Substitutions in a nanobody designed against a Bosea DUF6894 protein

The target was a DUF6894 domain-containing protein from Bosea, with the sequence: MPRYFFDIFNGEAGPVDLRGHELDDEAAARAVALQTLADVARKDIPRGGEARITVRVRRNGVPIYSAVMTLNEQWIRLDS

The starting nanobody, numbered sequentially along its chain, was: QVQLVETGGGLVQAGGSLRLSCAASGSTFSTYAMGWFRQAPGKEREFVATIDTSGGSTYYADSVKGRFTISRDNGKNMVYLQMHSLKPEDTAIYYCAAGLSPTLLRLGIAEYWGQGTQVTVSS

Backbone model:
């Protein structure tokens, strides 16, 4: 089975996956990456502010998939 | 930069209970999801349980569901594994692990690992 590596970026250099995990195929790796992105976003979004979270999948040292989530927020002020 | 130390292992009779503790040192414990893994002699390390950063979401291996409870105390930088109804097949070295994602932890992908504590369940 191919071995896939998962890297997380959330505003600064994140930990690099040096171990990886054997998965059946690219679709399985995509599913893991999207679930990982959701995990990190659930933690980070409540802090507020602009955010960019990326999960990158590597195989054979080469990036093959990237999932990115961004948060942009603003107060909507109404004259009273 | 996180160091993990497990304690609370020991010998226990089948059907008994035991609570494992994992003390985290270093910065930013509250930013990590935590997990417990175990490795029996001659077997691969297997997933036991994960808990998210806040303690609101937990996930268990089928073999321990209903018997084990993972919890955390972010104020004390502690993670616990409460084990009930222990069986001889629960005999293993138990490891605490820290990672950014419960999903990756369930696959055994973690940033930091403890050195382990032995649990032995006699029949």
């Amino acid at each position: 089975m191919p071995r896939y590596f998962f890297d997380i970026f959330n505003g600064e250099a994140g930990p690099v996956d040096l171990r990886g995990h054997e998965l059946d195929d690219e679709a399985a790796a995509r599913a893991v990456a999207l679930q990982t992105l959701a995990d990190v976003a659930r933690k980070d979004i409540p802090r507020g502010g602009e955010a960019r979270i990326t999960v990158r999948v590597r195989r054979n040292g080469v990036p093959i998939y990237s999932a990115v989530m961004t948060l942009n927020e603003q107060w909507i002020r109404l004259d009273s | 930069q996180v160091q993990l130390v497990e304690t609370g292992g020991g010998l226990v009779q089948a059907g008994g209970s035991l609570r494992l503790s994992c003390a985290a040192s270093g910065s930013t414990f509250s930013t990590y999801a935590m997990g417990w893994f175990r490795q029996a002699p001659g077997k691969e390390r297997e997933f036991v349980a994960t808990i998210d950063t806040s303690g609101g979401s937990t996930y268990y291996a089928d073999s321990v569901k209903g018997r084990f409870t993972i919890s955390r105390d972010n104020g004390k930088n502690m993670v616990y594994l409460q084990m009930h109804s222990l069986k001889p097949e629960d005999t293993a070295i138990y490891y605490c692990a820290a990672g950014l994602s419960p999903t990756l932890l369930r696959l055994g992908i973690a940033e930091y690992w403890g050195q382990g504590t032995q649990v032995t369940v006699s029949s």

Nothing was measured at the bench; all structures and effects on binding are predictions.

The first step gave the nanobody leucine in place of Thr28, methionine in place of Tyr32 and glycine in place of Glu111. The two CDR1 residues had made no lasting target contact, while Glu111 in CDR3 had rested against target Pro15. Predicted binding was much weaker, and the starting design remained the parent sequence. The variant could not be placed reliably on the target, and the original contacts did not explain so large a loss.

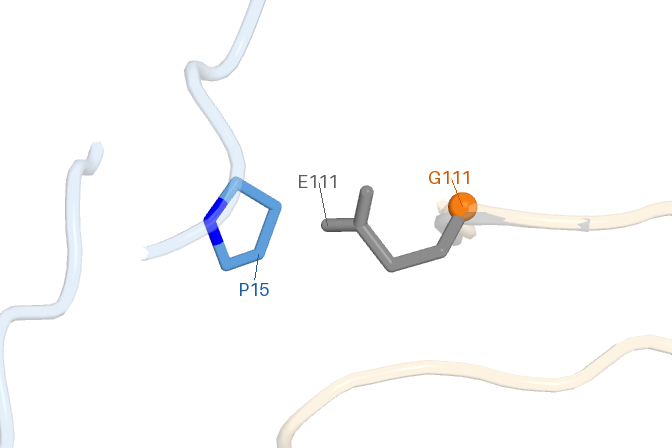
Glycine in place of Glu111 near target Pro15, overlaid on the parent's pose, with the old side chain gray, the new residue orange and target residues blue. In every panel, a dashed line is a polar contact in that particular model; the text goes by what most predictions agree on, which may be fewer bonds.

Next came serine in place of Thr53, tyrosine in place of Leu100 and serine in place of Leu104. Thr53 in CDR2 had touched target Lys43; in CDR3, Leu100 had contacted target Ile8 and Pro15, and Leu104 target Phe6, Ile8 and Thr36. Predicted binding weakened, and the variant, which had no dependable pose, was dropped. Small, polar serine probably could not cover the hydrophobic patch under Leu104, although that substitution was not tested alone.

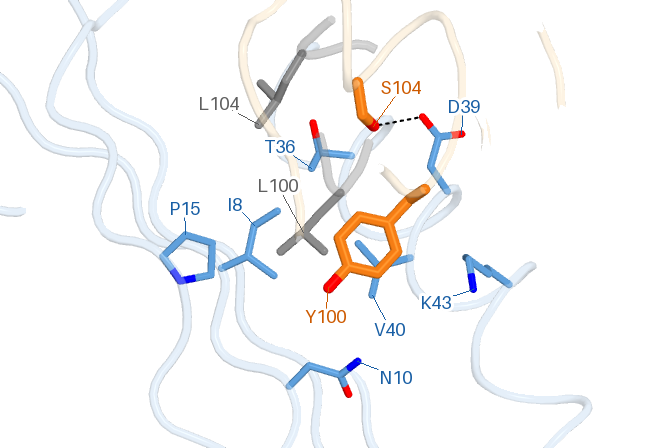
Tyrosine in place of Leu100 and serine in place of Leu104, with target residues including Ile8, Pro15 and Thr36.

The third step combined asparagine in place of Asp52, valine in place of Thr53 and tyrosine in place of Glu111. Asp52 had lacked a stable contact, whereas the other two had met target Lys43 and Pro15, respectively. A large fall in predicted binding ruled the variant out. Its position was uncertain; removing two acidic groups may have reduced attraction to the target's basic residues.

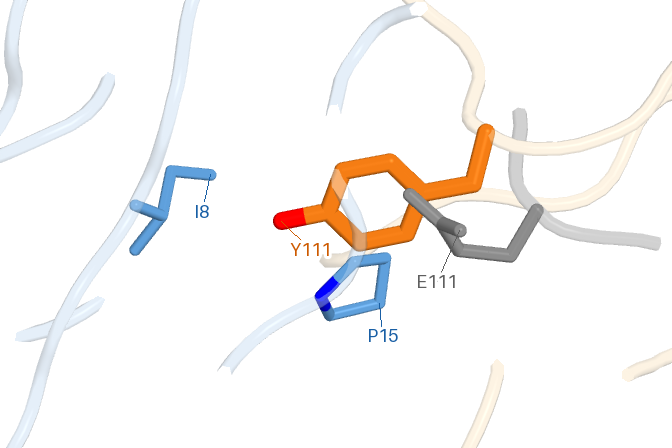
Tyrosine in place of Glu111, beside target Ile8 and Pro15.

Tyrosine in place of Phe29 and methionine in place of Tyr32, both in CDR1, were then tried with glutamate in place of Ser54 in CDR2. None of the old residues had consistently touched the target. Predicted binding was stronger, and this variant became the parent sequence. The new residues made no lasting contacts either, leaving the gain unexplained, though loop shape or the added negative charge may have contributed.

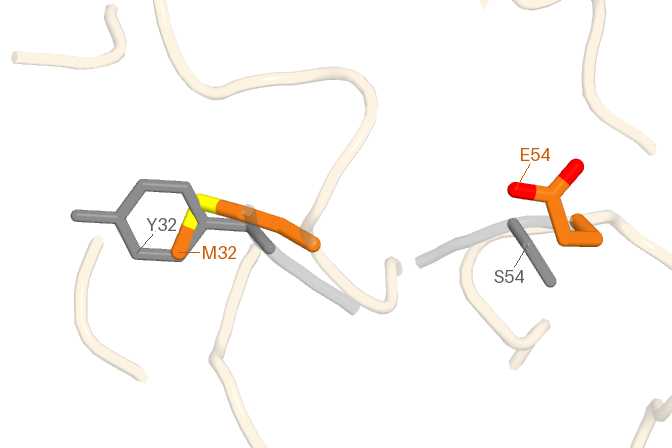
Glutamate in place of Ser54 and methionine in place of Tyr32, with no target residue near enough to draw.

The fifth step introduced aspartate in place of Tyr29, which had no regular target partner, and valine in place of Thr103. This CDR3 threonine had lain against target Gln35 and hydrogen-bonded to target Asp39 through both backbone and side chain. The variant was predicted to bind far more weakly and was set aside. No clear pose emerged. Valine resembles threonine in shape but lacks its hydroxyl, so a lost bond to Asp39 was a plausible cause.

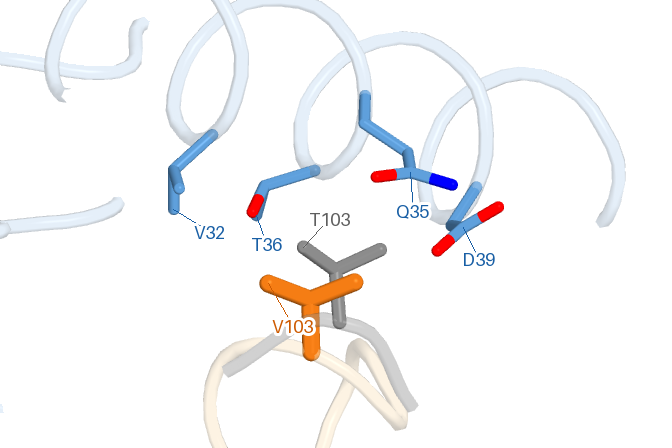
Valine in place of Thr103, among target Val32, Gln35, Thr36 and Asp39.

Aspartate in place of Thr31, asparagine in place of Pro102 and valine in place of Glu111 followed. Thr31 in CDR1 had grazed target Lys43 and Arg47, Pro102 in CDR3 had leaned on target Asp39, and Glu111 on target Pro15. Predicted binding dropped sharply, so the parent sequence was kept. The binding arrangement was unresolved. Proline restricts the backbone, and its removal may have loosened the loop facing Asp39.

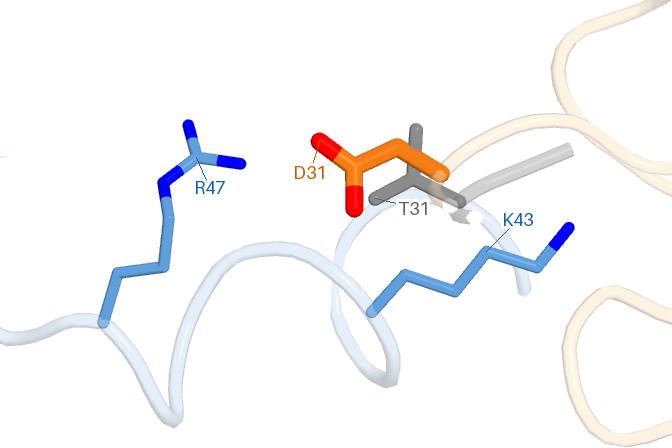
Aspartate in place of Thr31, near target Lys43 and Arg47.

The seventh step placed lysine at Thr103, phenylalanine at Leu107 and proline at Gly108, all in CDR3. Thr103 had bonded to target Asp39, and Gly108 had brushed target Arg19. Leu107 had nestled against target His21 and Val32, with a backbone hydrogen bond to His21. Much weaker predicted binding excluded this variant, which had no reliable pose. Although lysine could complement an aspartate, its length may have been unsuitable, and proline may have distorted the loop.

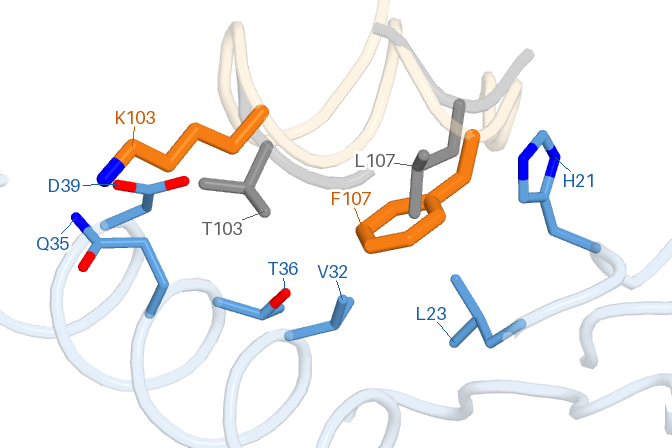
Lysine in place of Thr103 and phenylalanine in place of Leu107, overlaid on the parent's pose near target His21, Val32 and Asp39.

Phenylalanine in place of both Pro102 and Leu107 was next combined with leucine in place of Ile109. The first two had contacted target Asp39 and the target's His21 and Val32, respectively; Ile109, also in CDR3, had lain on target Asp17 and Gly20. Predicted binding fell steeply, and the substitutions were discarded. The complex was poorly defined. All three replacements were nonpolar, suggesting that shape mattered as well as hydrophobicity.

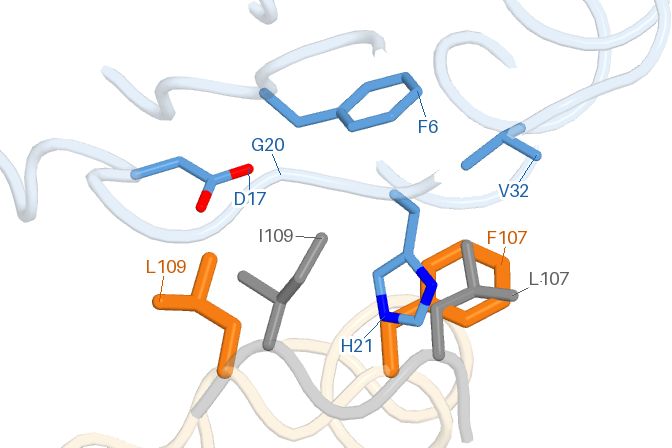
Leucine in place of Ile109 and phenylalanine in place of Leu107, with target Phe6, Asp17, Gly20, His21 and Val32.

The ninth step used leucine in place of Pro102, serine in place of Leu107 and aspartate in place of Gly108. These positions had faced target Asp39, His21 and Val32, and, marginally, Arg19. The parent sequence stayed, as predicted binding was far weaker. No pose was trustworthy. Serine offered little nonpolar surface, and replacing both proline and glycine could have changed the loop's preferred conformation.

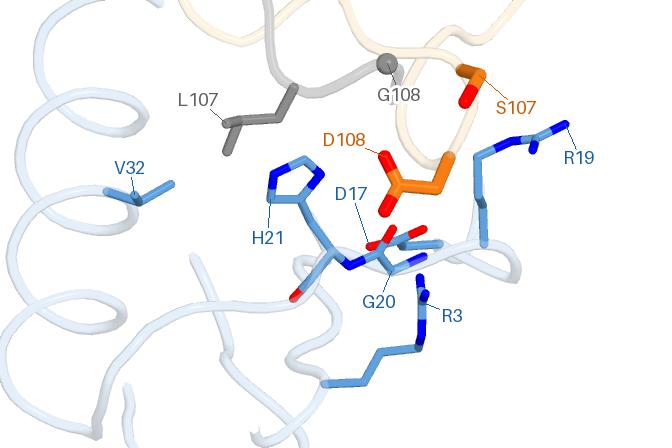
Serine in place of Leu107 and aspartate in place of Gly108, overlaid on the parent's pose near target Arg19, His21 and Val32.

Another variant carried isoleucine in place of Thr103, leucine in place of Ile109 and glycine in place of Glu111. The original residues had engaged target Gln35 and Asp39, Asp17 and Gly20, and Pro15, respectively. It showed a severe loss of predicted binding and was not retained. Its placement was uncertain, but isoleucine, like valine, could not supply the hydroxyl that had bonded to Asp39.

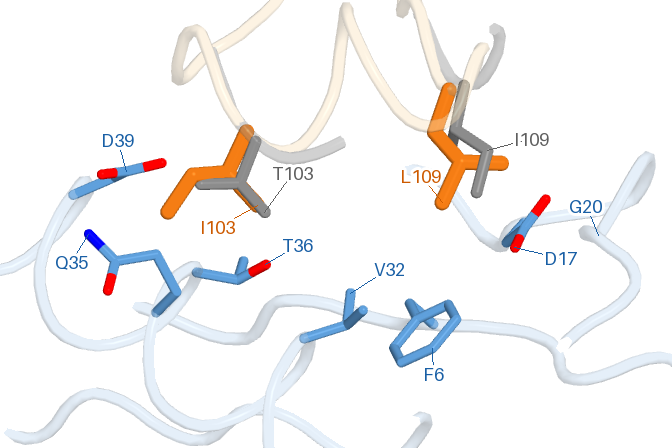
Leucine in place of Ile109 and isoleucine in place of Thr103, overlaid on the parent's pose near target Asp17, Gly20 and Asp39.

The eleventh step brought proline in place of Ser101, isoleucine in place of Leu104 and glutamate in place of Leu107. Ser101 in CDR3 had hydrogen-bonded to target Asp39, while the leucines had covered the target surfaces around Phe6 and Val32. Predicted binding was greatly reduced, leaving the parent sequence unchanged. No convincing complex formed in the model. Proline cannot donate a hydrogen bond, and glutamate probably suited the nonpolar Val32 poorly.

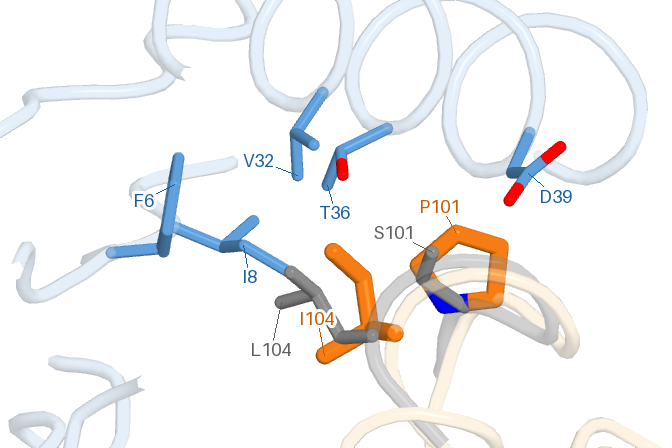
Isoleucine in place of Leu104 and proline in place of Ser101, overlaid on the parent's pose near target Phe6, Ile8 and Asp39.

Leucine in place of Thr31, threonine in place of Pro102 and histidine in place of Gly108 were examined together. Thr31 had skimmed target Lys43 and Arg47, Pro102 had met target Asp39, and Gly108 had just reached target Arg19. This combination was rejected for much weaker predicted binding. It gave no firm pose, possibly because CDR3 again lost the backbone preferences of its proline and glycine.

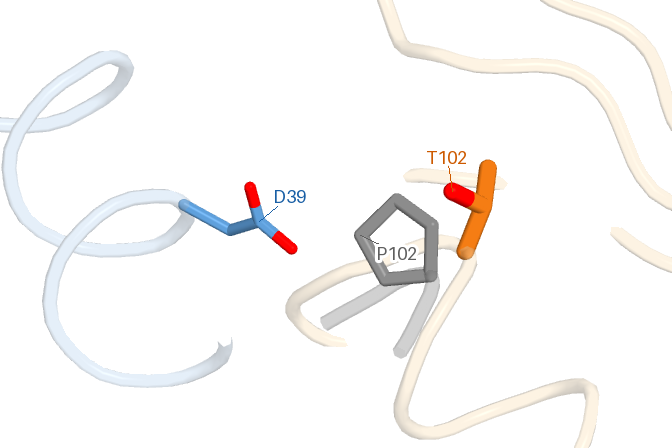
Threonine in place of Pro102, next to target Asp39.

The thirteenth step paired methionine in place of Thr103, which had bonded to target Asp39, with serine in place of Leu107, which had covered target His21 and Val32. Predicted binding declined heavily, and neither was kept. With the pose unresolved, a likely explanation was mismatched polarity: a hydrogen-bonding position had become nonpolar, and a nonpolar position polar.

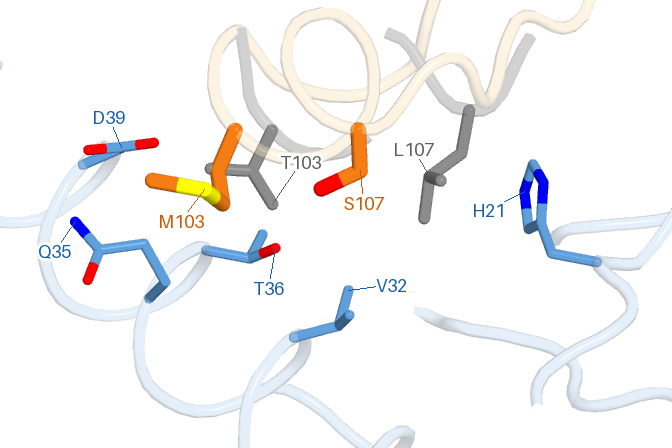
Methionine in place of Thr103 and serine in place of Leu107, with target His21, Val32 and Asp39.

Aspartate in place of Ser101 was then joined by phenylalanine in place of both Thr103 and Leu107. The serine and threonine had shared target Asp39 as a hydrogen-bond partner, and the leucine had contacted target His21 and Val32. The result was far weaker predicted binding, and the parent sequence stood. The variant lacked a settled position. Both hydroxyls were gone, and the new aspartate may have repelled Asp39.

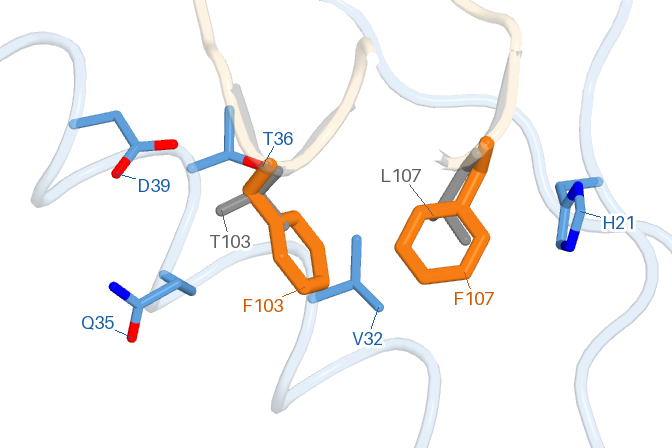
Phenylalanine in place of Thr103 and Leu107, overlaid on the parent's pose near target His21, Val32 and Asp39.

The fifteenth step made two substitutions, valine in place of Thr31 and aspartate in place of Gly55. Thr31 had lightly touched target Lys43 and Arg47, and Gly55 in CDR2 had no persistent contact. Predicted binding strengthened, and both were carried forward. Asp55 formed a salt bridge with target Arg42, while Val31 only grazed Lys43. Nanobody Tyr29 gained a backbone hydrogen bond to Lys43 and contact with Arg47, and nanobody Met32 settled against Lys43. Charge pairing and closer CDR1 packing may both have helped.

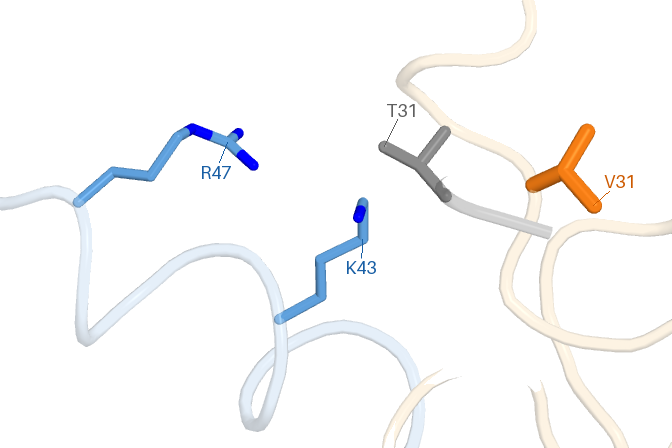
Valine in place of Thr31, near target Lys43 and Arg47.

Glutamine in place of Ser30, tyrosine in place of Leu105 and glycine in place of Glu111 came next. Ser30 in CDR1 had brushed target Lys43, Leu105 in CDR3 had made no stable contact, and Glu111 had rested on target Pro15. With stronger predicted binding, this variant became the parent sequence. Gln30 hydrogen-bonded to the backbone of target Asn10, probably aided by its longer reach. Tyr105 made no lasting contact, and Gly111 only skimmed Pro15, against which nanobody Tyr112 now lay. Nanobody Leu107 gained a backbone hydrogen bond to target Arg19, and framework Arg45 no longer sat near that like charge. No substitution could be credited alone, but the glycine's presence here suggested that Glu111 was dispensable.

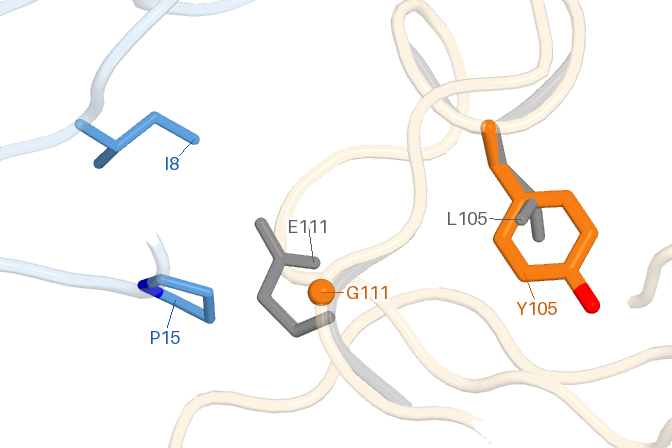
Glycine in place of Glu111 and tyrosine in place of Leu105, with target Ile8 and Pro15.

That design, which accumulated the substitutions of steps four, fifteen and sixteen, was the best overall. It had a confidently modelled interface and much stronger predicted binding than the start. Its sequence was: QVQLVETGGGLVQAGGSLRLSCAASGSTYQVMAMGWFRQAPGKEREFVATIDTEDGSTYYADSVKGRFTISRDNGKNMVYLQMHSLKPEDTAIYYCAAGLSPTLYRLGIAGYWGQGTQVTVSS

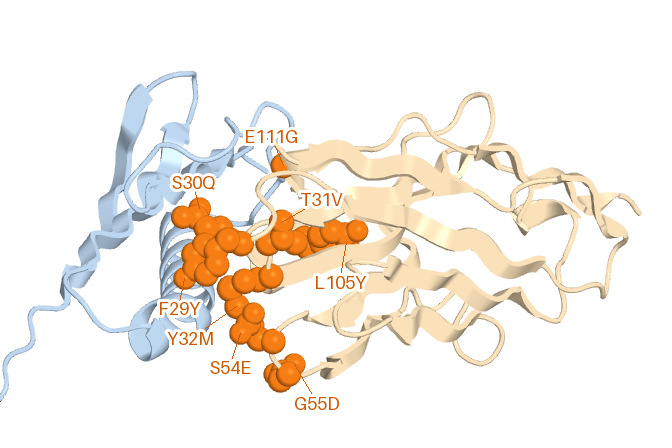
The whole final complex, with the target pale blue, the nanobody pale orange and side chains that differ from the start as orange spheres.

The predictions favored a preserved CDR3 core. Nanobody Ser101 and Thr103 supplied small hydroxyl side chains to target Asp39, with rigid Pro102 between them. Aliphatic side chains covered the neighboring target surface: Leu100 on Ile8 and Pro15, Leu104 on Phe6, Ile8 and Thr36, Leu107 on His21 and Val32, and Ile109 on Phe6, Asp17 and Gly20.

Around that core, the predictions favored acidic CDR2 residues facing the target's basic helical residues. In the final model, nanobody Asp52 and Asp55 paired with target Arg42, and Glu54 with target Lys43. In CDR1, Tyr29 packed against and hydrogen-bonded to target Lys43 and Arg47, Met32 lay on target Asp39 and Lys43, and the polar Gln30 reached the backbone of target Asn10.

The changes to avoid were removing the hydroxyls facing Asp39, replacing Pro102 or Gly108, and putting polar or bulky aromatic residues at the contacting leucines. Every variant that altered these positions had weaker predicted binding, although substitutions always came in groups, so their individual costs remained inferences.